# Nanobody edits against a nucleotidyl transferase domain protein

The target is the polymerase nucleotidyl transferase domain-containing protein from Cyanobacteriota.

Target sequence: MSHSPKSLPILQQITEKQSQIEELCQRNQVARLELFGSATSNRFSETASDVDFLVEFAINTPHGAADRFFGLKQGLSELLGYTIDLVEIQTIKNPYFLEAIAPQRLQIYGT

Starting nanobody, numbered sequentially along the chain: EVQLVESGGGVVQPGGSLRLSCVASRILSPNNIMAWYRQTPGNQRDWLATITGGGITVYADSVKGRFTVSRDNAKNTVYLQMNSLRPEDTALYYCRDLRGLYWGQGTLVTVSS

Predicted starting complex, target first:
Amino acid sequence: MSHSPKSLPILQQITEKQSQIEELCQRNQVARLELFGSATSNRFSETASDVDFLVEFAINTPHGAADRFFGLKQGLSELLGYTIDLVEIQTIKNPYFLEAIAPQRLQIYGT
Amino acid sequence: EVQLVESGGGVVQPGGSLRLSCVASRILSPNNIMAWYRQTPGNQRDWLATITGGGITVYADSVKGRFTVSRDNAKNTVYLQMNSLRPEDTALYYCRDLRGLYWGQGTLVTVSS
């Protein structure tokens, strides 16, 4: 367990590091990146919670898809210092899941 | 494209108050994050405050307790209420919508006796 005197809230880190997030998204061909789940609420635990992101990629080809996905996931984890759950919106098969998270989604990058 | 116009800056004495406004060309929604920054000549922009669509706020230690961020989605406007102003708060103030990549011209706040 970390005994850091104070952790930066996830929203502060995202806002402070926005330029680095933009570069990471551009490098990995991201069209839209959204935060969802507990990180969008007062229930977020700095030590116990994963940080959940939804992603839409600008390029829809299978070539390089794994590199883009894992490049983004690893880049966000390194930049923010959290375990990252990255979900590609086009792969979601359960429409009730999309409906359930809709009020929690916060867009942090998009063109 | 998203454009943001900051206003409300001016000259105020130490201990005074100002309320800054940031009007967005794009409709503010519960899904976006807005933030305020400031910059002095020769320095990088410093983050000050963040507000989510759901109303969660986070502040830099240097302004916590003195500054309050709020938003009015019906007016596409975000506010920064600045109280107990100090000379070191003198800066050019900017707002930003994290969905966009653009910085505006900012609004100048000068705190001097």
């Amino acid at each position: 367990m970390s005994h850091s005197p104070k952790s930066l809230p996830i929203l502060q880190q995202i806002t402070e590091k926005q330029s680095q997030i933009e570069e990471l998204c551009q490098r990995n061909q991201v069209a839209r990146l959204e935060l969802f789940g507990s990180a969008t609420s007062n229930r977020f635990s700095e030590t116990a919670s994963d940080v959940d992101f939804l992603v839409e990629f600008a390029i829809n080809t299978p070539h390089g898809a794994a590199d883009r996905f894992f490049g983004l996931k690893q880049g966000l984890s390194e930049l923010l210092g959290y375990t990252i759950d990255l979900v590609e919106i086009q792969t979601i098969k359960n429409p009730y899941f999309l409906e359930a998270i809709a009020p929690q989604r916060l867009q942090i990058y998009g063109t | 494209e998203v454009q943001l116009v900051e206003s409300g800056g001016g000259v105020v004495q130490p201990g005074g108050s100002l309320r800054l406004s940031c009007v967005a060309s794009r409709i503010l929604s519960p899904n976006n994050i807005m933030a305020w920054y400031r910059q002095t000549p020769g320095n990088q922009r410093d983050w000050l405050a963040t507000i989510t669509g759901g109303g969660i706020t986070v502040y830099a230690d240097s302004v916590k307790g003195r500054f309050t961020v709020s938003r009015d989605n019906a007016k596409n406007t975000v506010y920064l209420q600045m109280n107990s102003l100090r000379p070191e708060d003198t800066a050019l103030y900017y707002c930003r919508d994290l969905r966009g990549l653009y910085w505006g011209q900012g609004t100048l706040v000068t705190v001097s006796s």

Structures and binding outcomes here are all computed, not measured, and any of them could be wrong.

## The CDR3 tip, the CDR1 core and the floor of CDR2

With the starting design as the parent, is binding to the target preserved, improved or reduced following Leu101→Gly, near the end of CDR3?

Improved, according to the prediction, so Gly101 is carried forward. In the parent, Leu101 packs against the target's Glu22. Glycine has no side chain and makes no lasting contact there. A greasy leucine gains little from an acidic partner, which probably makes this contact cheap to lose. Nearby, the binder's Arg96 now packs on target Gln18, and Arg99 pairs backbone to backbone with target Gly110.

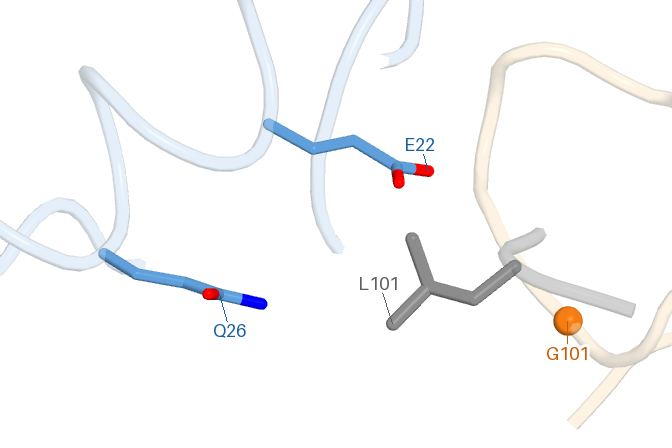
Close-up of Leu101→Gly, with the old side chain in gray, the new one in orange, and target residues Glu22 and Gln26 in blue. The close-ups each come from a single predicted structure, whose polar contacts are dashed; a bond that most other predictions lack is treated as absent in the text.

How would one characterise the effect of Ile33→Tyr, in CDR1, on binding to the target?

Strongly unfavourable: predicted binding suffers badly, and the parent stays. Ile33 packs on the target's Leu106, one hydrophobic side chain against another. The model cannot place the tyrosine variant with confidence, so its new contacts are unknown. A likely reason is size, since tyrosine brings a bulky ring and a polar hydroxyl to a spot that held a compact aliphatic group.

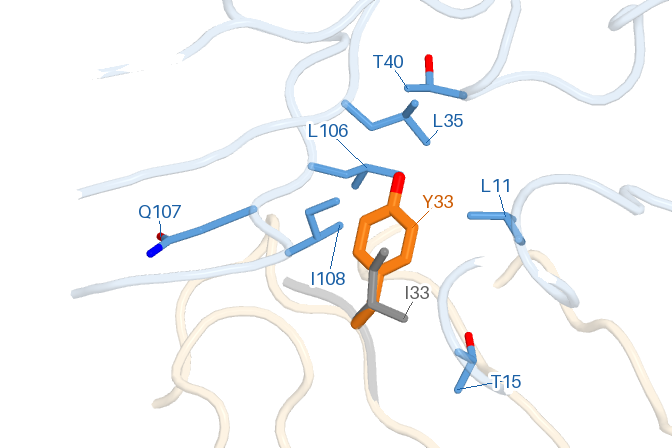
Close-up of Ile33→Tyr, the variant laid onto the earlier design's pose, with target residues including Leu11, Leu106 and Gln107.

Is the CDR2 pair Ile56→Leu and Val58→Trp affinity-enhancing, affinity-reducing or affinity-neutral?

Affinity-reducing, and by a large predicted margin; neither edit is kept. In the parent, Ile56 packs on target Ser41 and Val58 on target Gln12. With both replaced, the model settles on no reliable arrangement. Tryptophan is far larger than valine and may not fit beside the helix carrying Gln12, but the two edits came together and the blame cannot be divided.

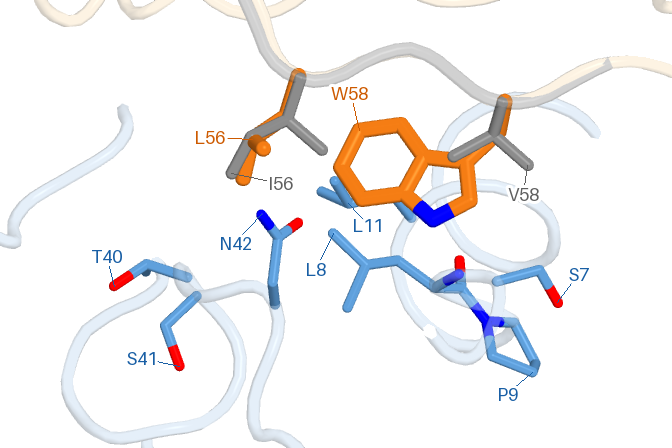
Close-up of Val58→Trp and Ile56→Leu, the variant laid onto the earlier design's pose, with target residues including Leu11, Ser41 and Asn42.

True or false: relative to the parent, Thr50→His, at the start of CDR2, would favor binding to the target?

False; it is predicted to disfavor binding heavily, so Thr50 remains. This small side chain both hydrogen-bonds to the target's Thr15 and packs on it. Histidine is also polar, so lost polarity is a poor explanation. Its larger ring is the likelier problem, though the variant's placement is too uncertain to show what happens.

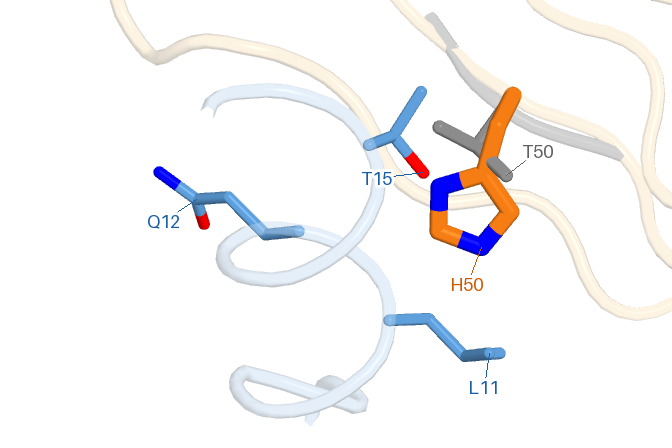
Close-up of Thr50→His, the variant laid onto the earlier design's pose, with target residues Leu11, Gln12 and Thr15.

## Across the three loops, with position 56 in CDR2

Would a variant with Ile33→Val in CDR1, Ile56→Asp and Thr57→Ser in CDR2, and Gly100→Thr in CDR3 outperform the parent in binding the target?

True to that description, it is predicted to outperform it, and all four edits are carried forward. The binder shifts on the target. Val33 now packs on target His3 and Leu11, whereas Ile33 packed on Leu106. Asp56 leaves Ser41 and lies lightly against Pro5 and Leu8, Ser57 grazes Leu8, and Thr100 makes slight contact with Gln107.

Elsewhere, the backbone of Asn31 bonds to His3, Tyr37 packs on Gln18 and Gln44 on Ser19. In exchange, Asn31 gives up its backbone pairing with Gln107, Thr50 its packing on Thr15, and Thr52 its packing on Leu11. The gain belongs to the group; no single edit can claim it.

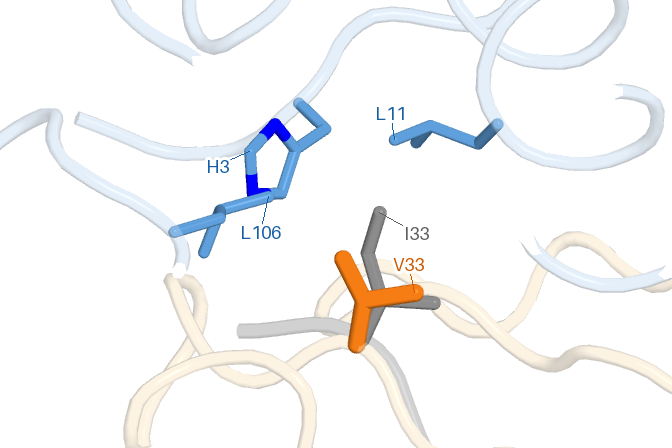
Close-up of Ile33→Val, the old binder laid onto the new pose, with target residues His3, Leu11 and Leu106.

If the binder carried Asp56→Glu, would its binding to the target get stronger?

No, it is predicted to weaken sharply instead, and Asp56 stays. The aspartate makes only light contact with the target's Pro5 and Leu8. Glutamate keeps the negative charge but is longer, so length rather than charge is the probable difficulty. So large a drop is still surprising for so modest a contact, and no trustworthy view of the variant explains it.

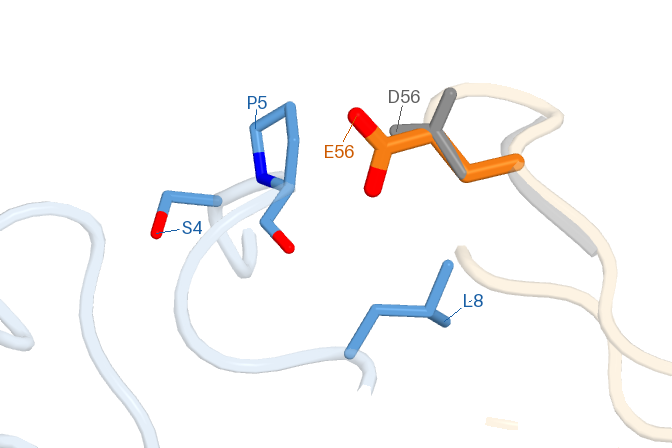
Close-up of Asp56→Glu, the variant laid onto the earlier design's pose, with target residues Ser4, Pro5 and Leu8.

Is binding preserved, improved or reduced following Val33→Leu, Asp56→Leu, Arg99→Tyr and Thr100→Leu together?

Reduced, by a wide predicted margin, so the parent is unchanged. It has Val33 on target His3 and Leu11, Asp56 beside Pro5 and Leu8, Arg99 packed on Pro103, and Thr100 close to Gln107. None of the replacements can be located reliably. The set removes two charged side chains and adds greasy bulk, which may suit this partly polar surface poorly, but no edit can be singled out.

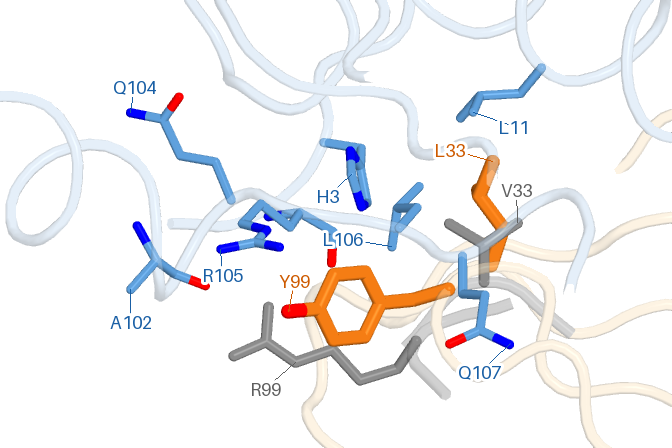
Close-up of Arg99→Tyr and Val33→Leu, the variant laid onto the earlier design's pose, with target residues including His3, Leu11 and Gln107.

How would one characterise the effect of Asp56→Phe alone?

Very unfavourable: predicted binding suffers greatly, and Asp56 is retained. Its neighbours on the target, Pro5 and Leu8, are hydrophobic, so an aromatic ring might look like a natural partner. Yet the model finds no dependable placement for the variant. Phenylalanine is much larger than aspartate, and crowding is the plausible reason.

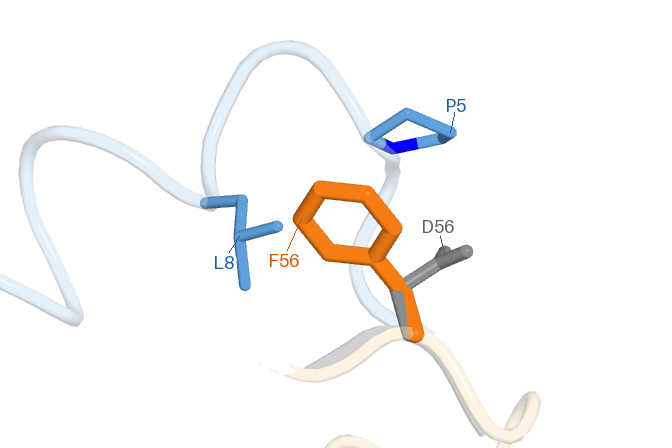
Close-up of Asp56→Phe, the variant laid onto the earlier design's pose, with target residues Pro5 and Leu8.

Is the combination of Val33→Ile in CDR1 with Leu98→Ile, Thr100→Glu and Gly101→Asp in CDR3 affinity-enhancing, affinity-reducing or affinity-neutral?

Affinity-reducing, with a large predicted loss; none of the four is adopted. The parent's Leu98 packs on target Thr15 and pairs through its backbone with Gln107. Val33 packs on His3 and Leu11, while Thr100 and Gly101 both lie near Gln107. The variant's contacts cannot be read. Two new negative charges on CDR3 may be unwelcome, though the two isoleucine edits could matter as much.

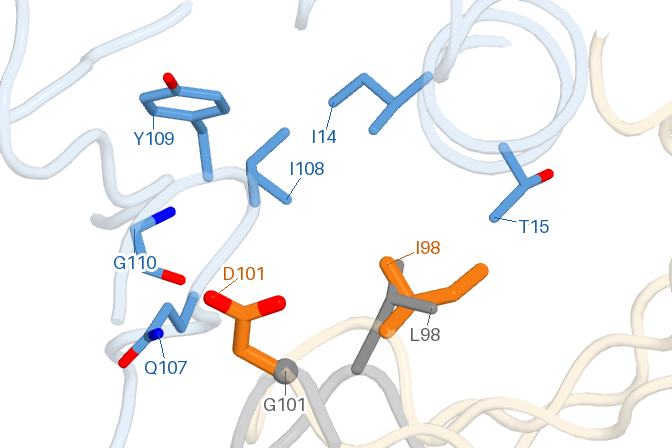
Close-up of Leu98→Ile and Gly101→Asp, the variant laid onto the earlier design's pose, with target residues including Thr15, Gln107 and Ile108.

## CDR3 against the target's Gln107 strand, with CDR1 and CDR2 alongside

True or false: relative to the parent, Thr52→Ala and Val58→Thr in CDR2, joined by Arg96→Gly and Leu98→Asn in CDR3, would favor binding?

False; the set is predicted to disfavor binding severely, and the parent holds. Its Arg96 side chain hydrogen-bonds to target Gln18 and to the backbone of Gln107 and Ile108. Leu98 packs on Thr15, Val58 on Leu8 and Gln12, and Thr52 lightly meets Leu8 and Leu11. Glycine cannot supply arginine's side-chain bonds, and asparagine is a polar substitute for a greasy leucine. Either could contribute, but the trial does not separate them.

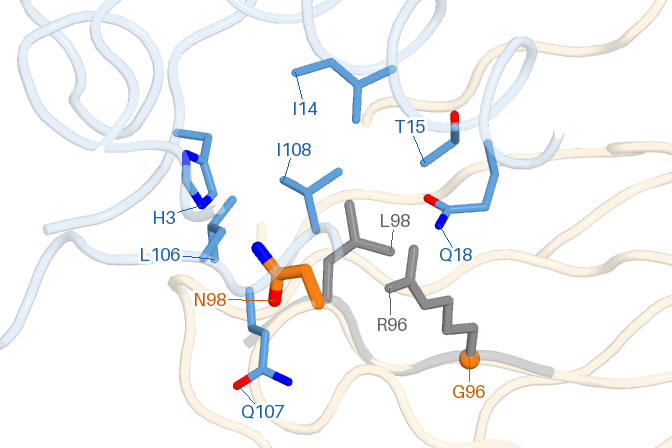
Close-up of Leu98→Asn and Arg96→Gly, the variant laid onto the earlier design's pose, with target residues including Thr15, Gln18 and Gln107.

Would the Gly101→Phe variant, altered only near the end of CDR3, outperform the parent in binding the target?

False, it is predicted to underperform by a wide margin, so Gly101 stays. Here the new contacts are visible: Phe101 packs on target Ile108 and Tyr109, where glycine only grazed Gln107. Meanwhile, Tyr37 loses its packing on Thr15, Gln44 its packing on Ser19, and Arg96 its bond to the backbone of Gln107. The bulky ring probably gains its own contacts at the expense of better ones around it.

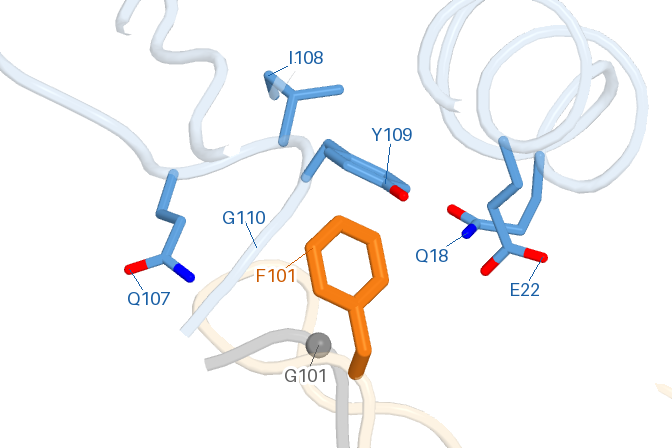
Close-up of Gly101→Phe, the old binder laid onto the new pose, with target residues including Gln107, Ile108 and Tyr109.

If the binder carried Pro30→Glu, Asn31→Leu and Val33→Ile in CDR1, plus Gly53→Tyr in CDR2, would its binding get stronger?

No, a marked weakening is predicted instead, and the parent is kept. There, Pro30 lightly meets target Ser2 and His3, the backbone of Asn31 bonds to His3, and Val33 packs on His3 and Leu11. Gly53 has no lasting contact. The variant cannot be positioned with confidence, and with four edits made at once the contacts do not reveal which one does the harm.

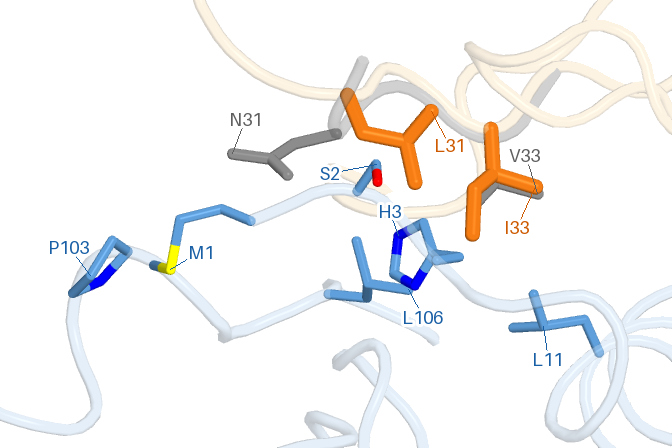
Close-up of Val33→Ile and Asn31→Leu, the variant laid onto the earlier design's pose, with target residues including His3, Leu11 and Leu106.

Is binding preserved, improved or reduced following Ser57→Thr in CDR2 with Arg96→Lys, Arg99→His and Gly101→Asp in CDR3?

Preserved: the prediction puts the variant about level with the parent, which therefore stays. The binder shifts again. Lys96 only brushes target Gln18, losing arginine's hydrogen bonds. His99 packs on Arg32, Gln107 and Gly110 and pairs by backbone with Gly110. Thr57 lies near Lys6, and Asp101 near Glu22 and Gly110.

Asn31 regains its bonds to the backbones of Arg105 and Gln107 but loses the one to His3. Val33 also leaves His3, and Tyr37 leaves Gln18. Contacts gained and lost seem roughly to offset each other.

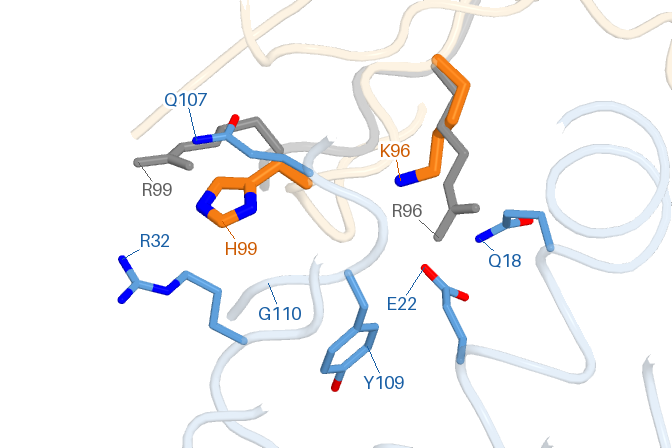
Close-up of Arg99→His and Arg96→Lys, the old binder laid onto the new pose, with target residues including Gln18, Arg32 and Gln107.

## CDR1 beside the target's His3, with CDR2 and CDR3 partners

How would one characterise the effect of Pro30→Phe in CDR1 together with Arg96→Gly in CDR3?

Highly unfavourable: predicted binding falls far below the parent's, and neither edit is taken up. Pro30 has only slight contact with target Ser2 and His3. Arg96 does more, bonding to Gln18 and to the backbone of Gln107 and Ile108. Removing that side chain removes those bonds, a reasonable suspect for the loss, although Phe30 changes at the same time and the variant's placement is unreliable.

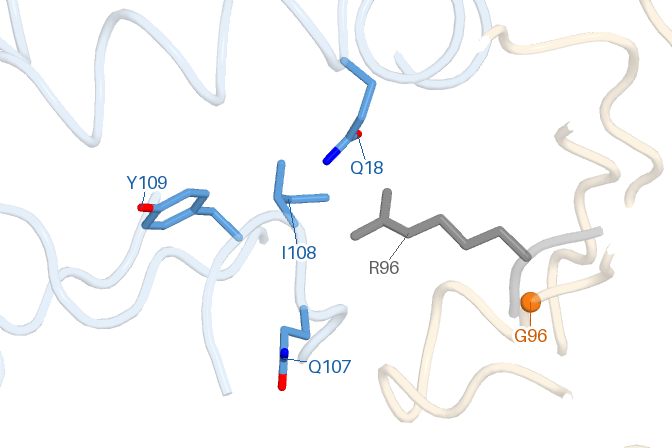
Close-up of Arg96→Gly, with target residues Gln18, Gln107, Ile108 and Tyr109.

Is the set Pro30→Glu, Val33→Ile, Ser57→Thr and Thr100→Gly affinity-enhancing, affinity-reducing or affinity-neutral?

Affinity-reducing, by a plain predicted margin, so the parent remains. Glu30 packs on target Ser2, and Ile33 keeps His3 and Leu11 while adding Leu106. Thr57 and Gly100 stay in light contact with Leu8 and Gln107, as their predecessors were. The losses lie elsewhere: the backbone bond from Asn31 to His3, the packing of Ala35 on Thr15, and the bond from Arg96 to the backbone of Gln107. These may outweigh the added packing, but no one edit can be held responsible.

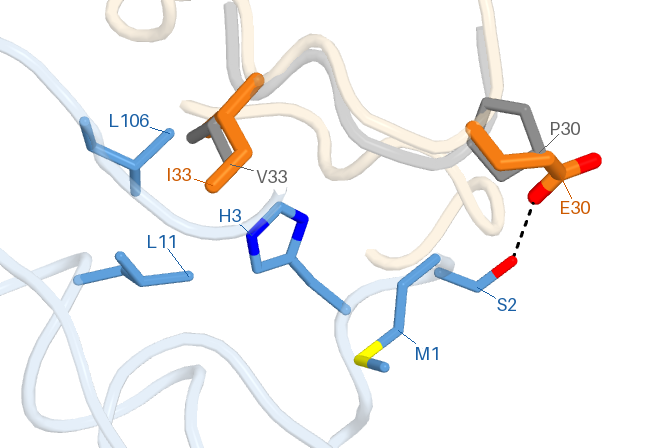
Close-up of Val33→Ile and Pro30→Glu, with target residues including Ser2, His3, Leu11 and Leu106.

True or false: relative to the parent, Pro30→Gln and Val33→Tyr in CDR1, with Thr52→Phe and Asp56→Val in CDR2, would favor binding?

False; binding is predicted to be strongly disfavored, and the parent stands. Its Val33 packs on target His3 and Leu11, Thr52 lightly meets Leu8 and Leu11, Asp56 sits by Pro5 and Leu8, and Pro30 by Ser2 and His3. The variant's own contacts are too uncertain to interpret. Two large aromatic rings entering around Leu11 may crowd the site, though all four edits share the result.

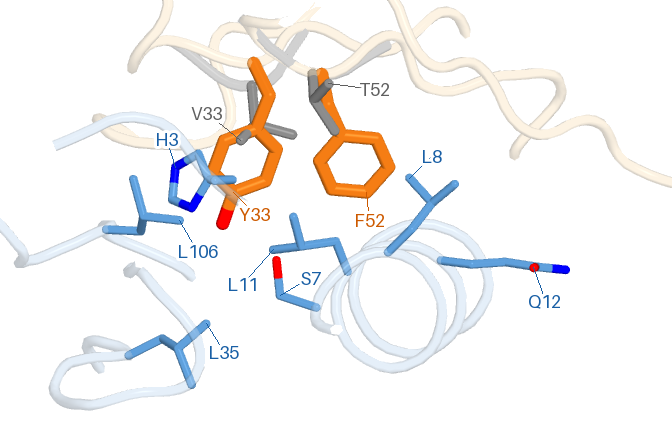
Close-up of Val33→Tyr and Thr52→Phe, the variant laid onto the earlier design's pose, with target residues including His3, Leu8 and Leu11.

Would the variant with Asn31→Leu and Met34→Val, both in CDR1, outperform the parent in binding the target?

True, it is predicted to outperform it, and both edits are carried forward. Neither new side chain has a lasting contact with the target; Met34 had none either, and Asn31 gives up its backbone bond to His3. The gains appear at neighbours: Asn32 hydrogen-bonds to His3, and Leu98 adds packing on Leu106. The edits may act indirectly, through the loop's shape, but the contacts do not settle this or divide the credit.

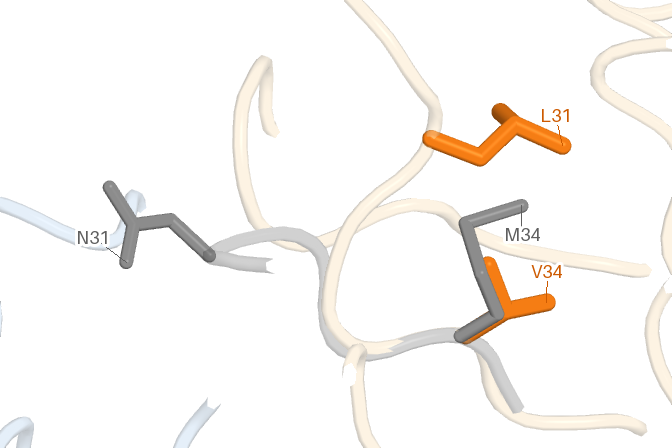
Close-up of Asn31→Leu and Met34→Val, the old binder laid onto the new pose, with no target residue close enough to be drawn.

This last variant is the overall best, predicted to bind far better than the starting design, with moderate confidence in its modelled interface.

Final sequence: EVQLVESGGGVVQPGGSLRLSCVASRILSPLNVVAWYRQTPGNQRDWLATITGGGDSVYADSVKGRFTVSRDNAKNTVYLQMNSLRPEDTALYYCRDLRTGYWGQGTLVTVSS

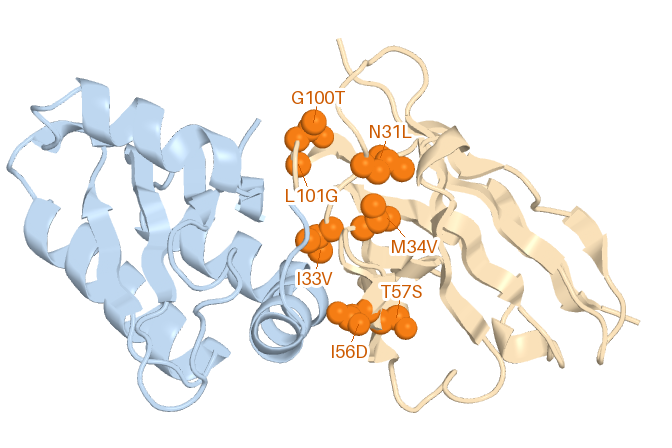
The whole final complex, target in pale blue and binder in pale orange, with the side chains that differ from the start as orange spheres.

## What this target wants from a binder

The predictions favor a compact, mostly hydrophobic centre edged with a few well-placed polar groups. In the final model, Val33 packs on the target's His3 and Leu11, Val58 on Leu8 and Gln12, and Leu98 on Thr15, Leu106 and Ile108. At position 33, a small aliphatic side chain looks best; tyrosine fails on its own. Leucine and a return to isoleucine appear only in losing groups, so the case against them is weaker. The same doubt covers tryptophan or threonine at 58 and isoleucine or asparagine at 98.

Position 50 favors a small side chain that can hydrogen-bond to the target's Thr15: threonine serves, and histidine alone does not. Position 96 appears to want arginine, which reaches the backbone of the target's strand. Glycine there occurs in two losing groups, while lysine occurs in one that ties.

Position 56 favors short, acidic aspartate in the improved arrangement. Glutamate and phenylalanine each fail alone, so neither charge nor greasiness is enough. Position 101 favors glycine: it beats leucine in the starting arrangement, and phenylalanine later costs more than it gains. Aspartate there has mixed results, always in company.

Framework residues Tyr37, Gln44, Trp47 and Trp103 also touch the target's helices. They were never varied, so keeping them is the cautious choice. Above all, the predictions advise against adding bulk merely to gain contact, and favor checking whether an edit disturbs the contacts around it.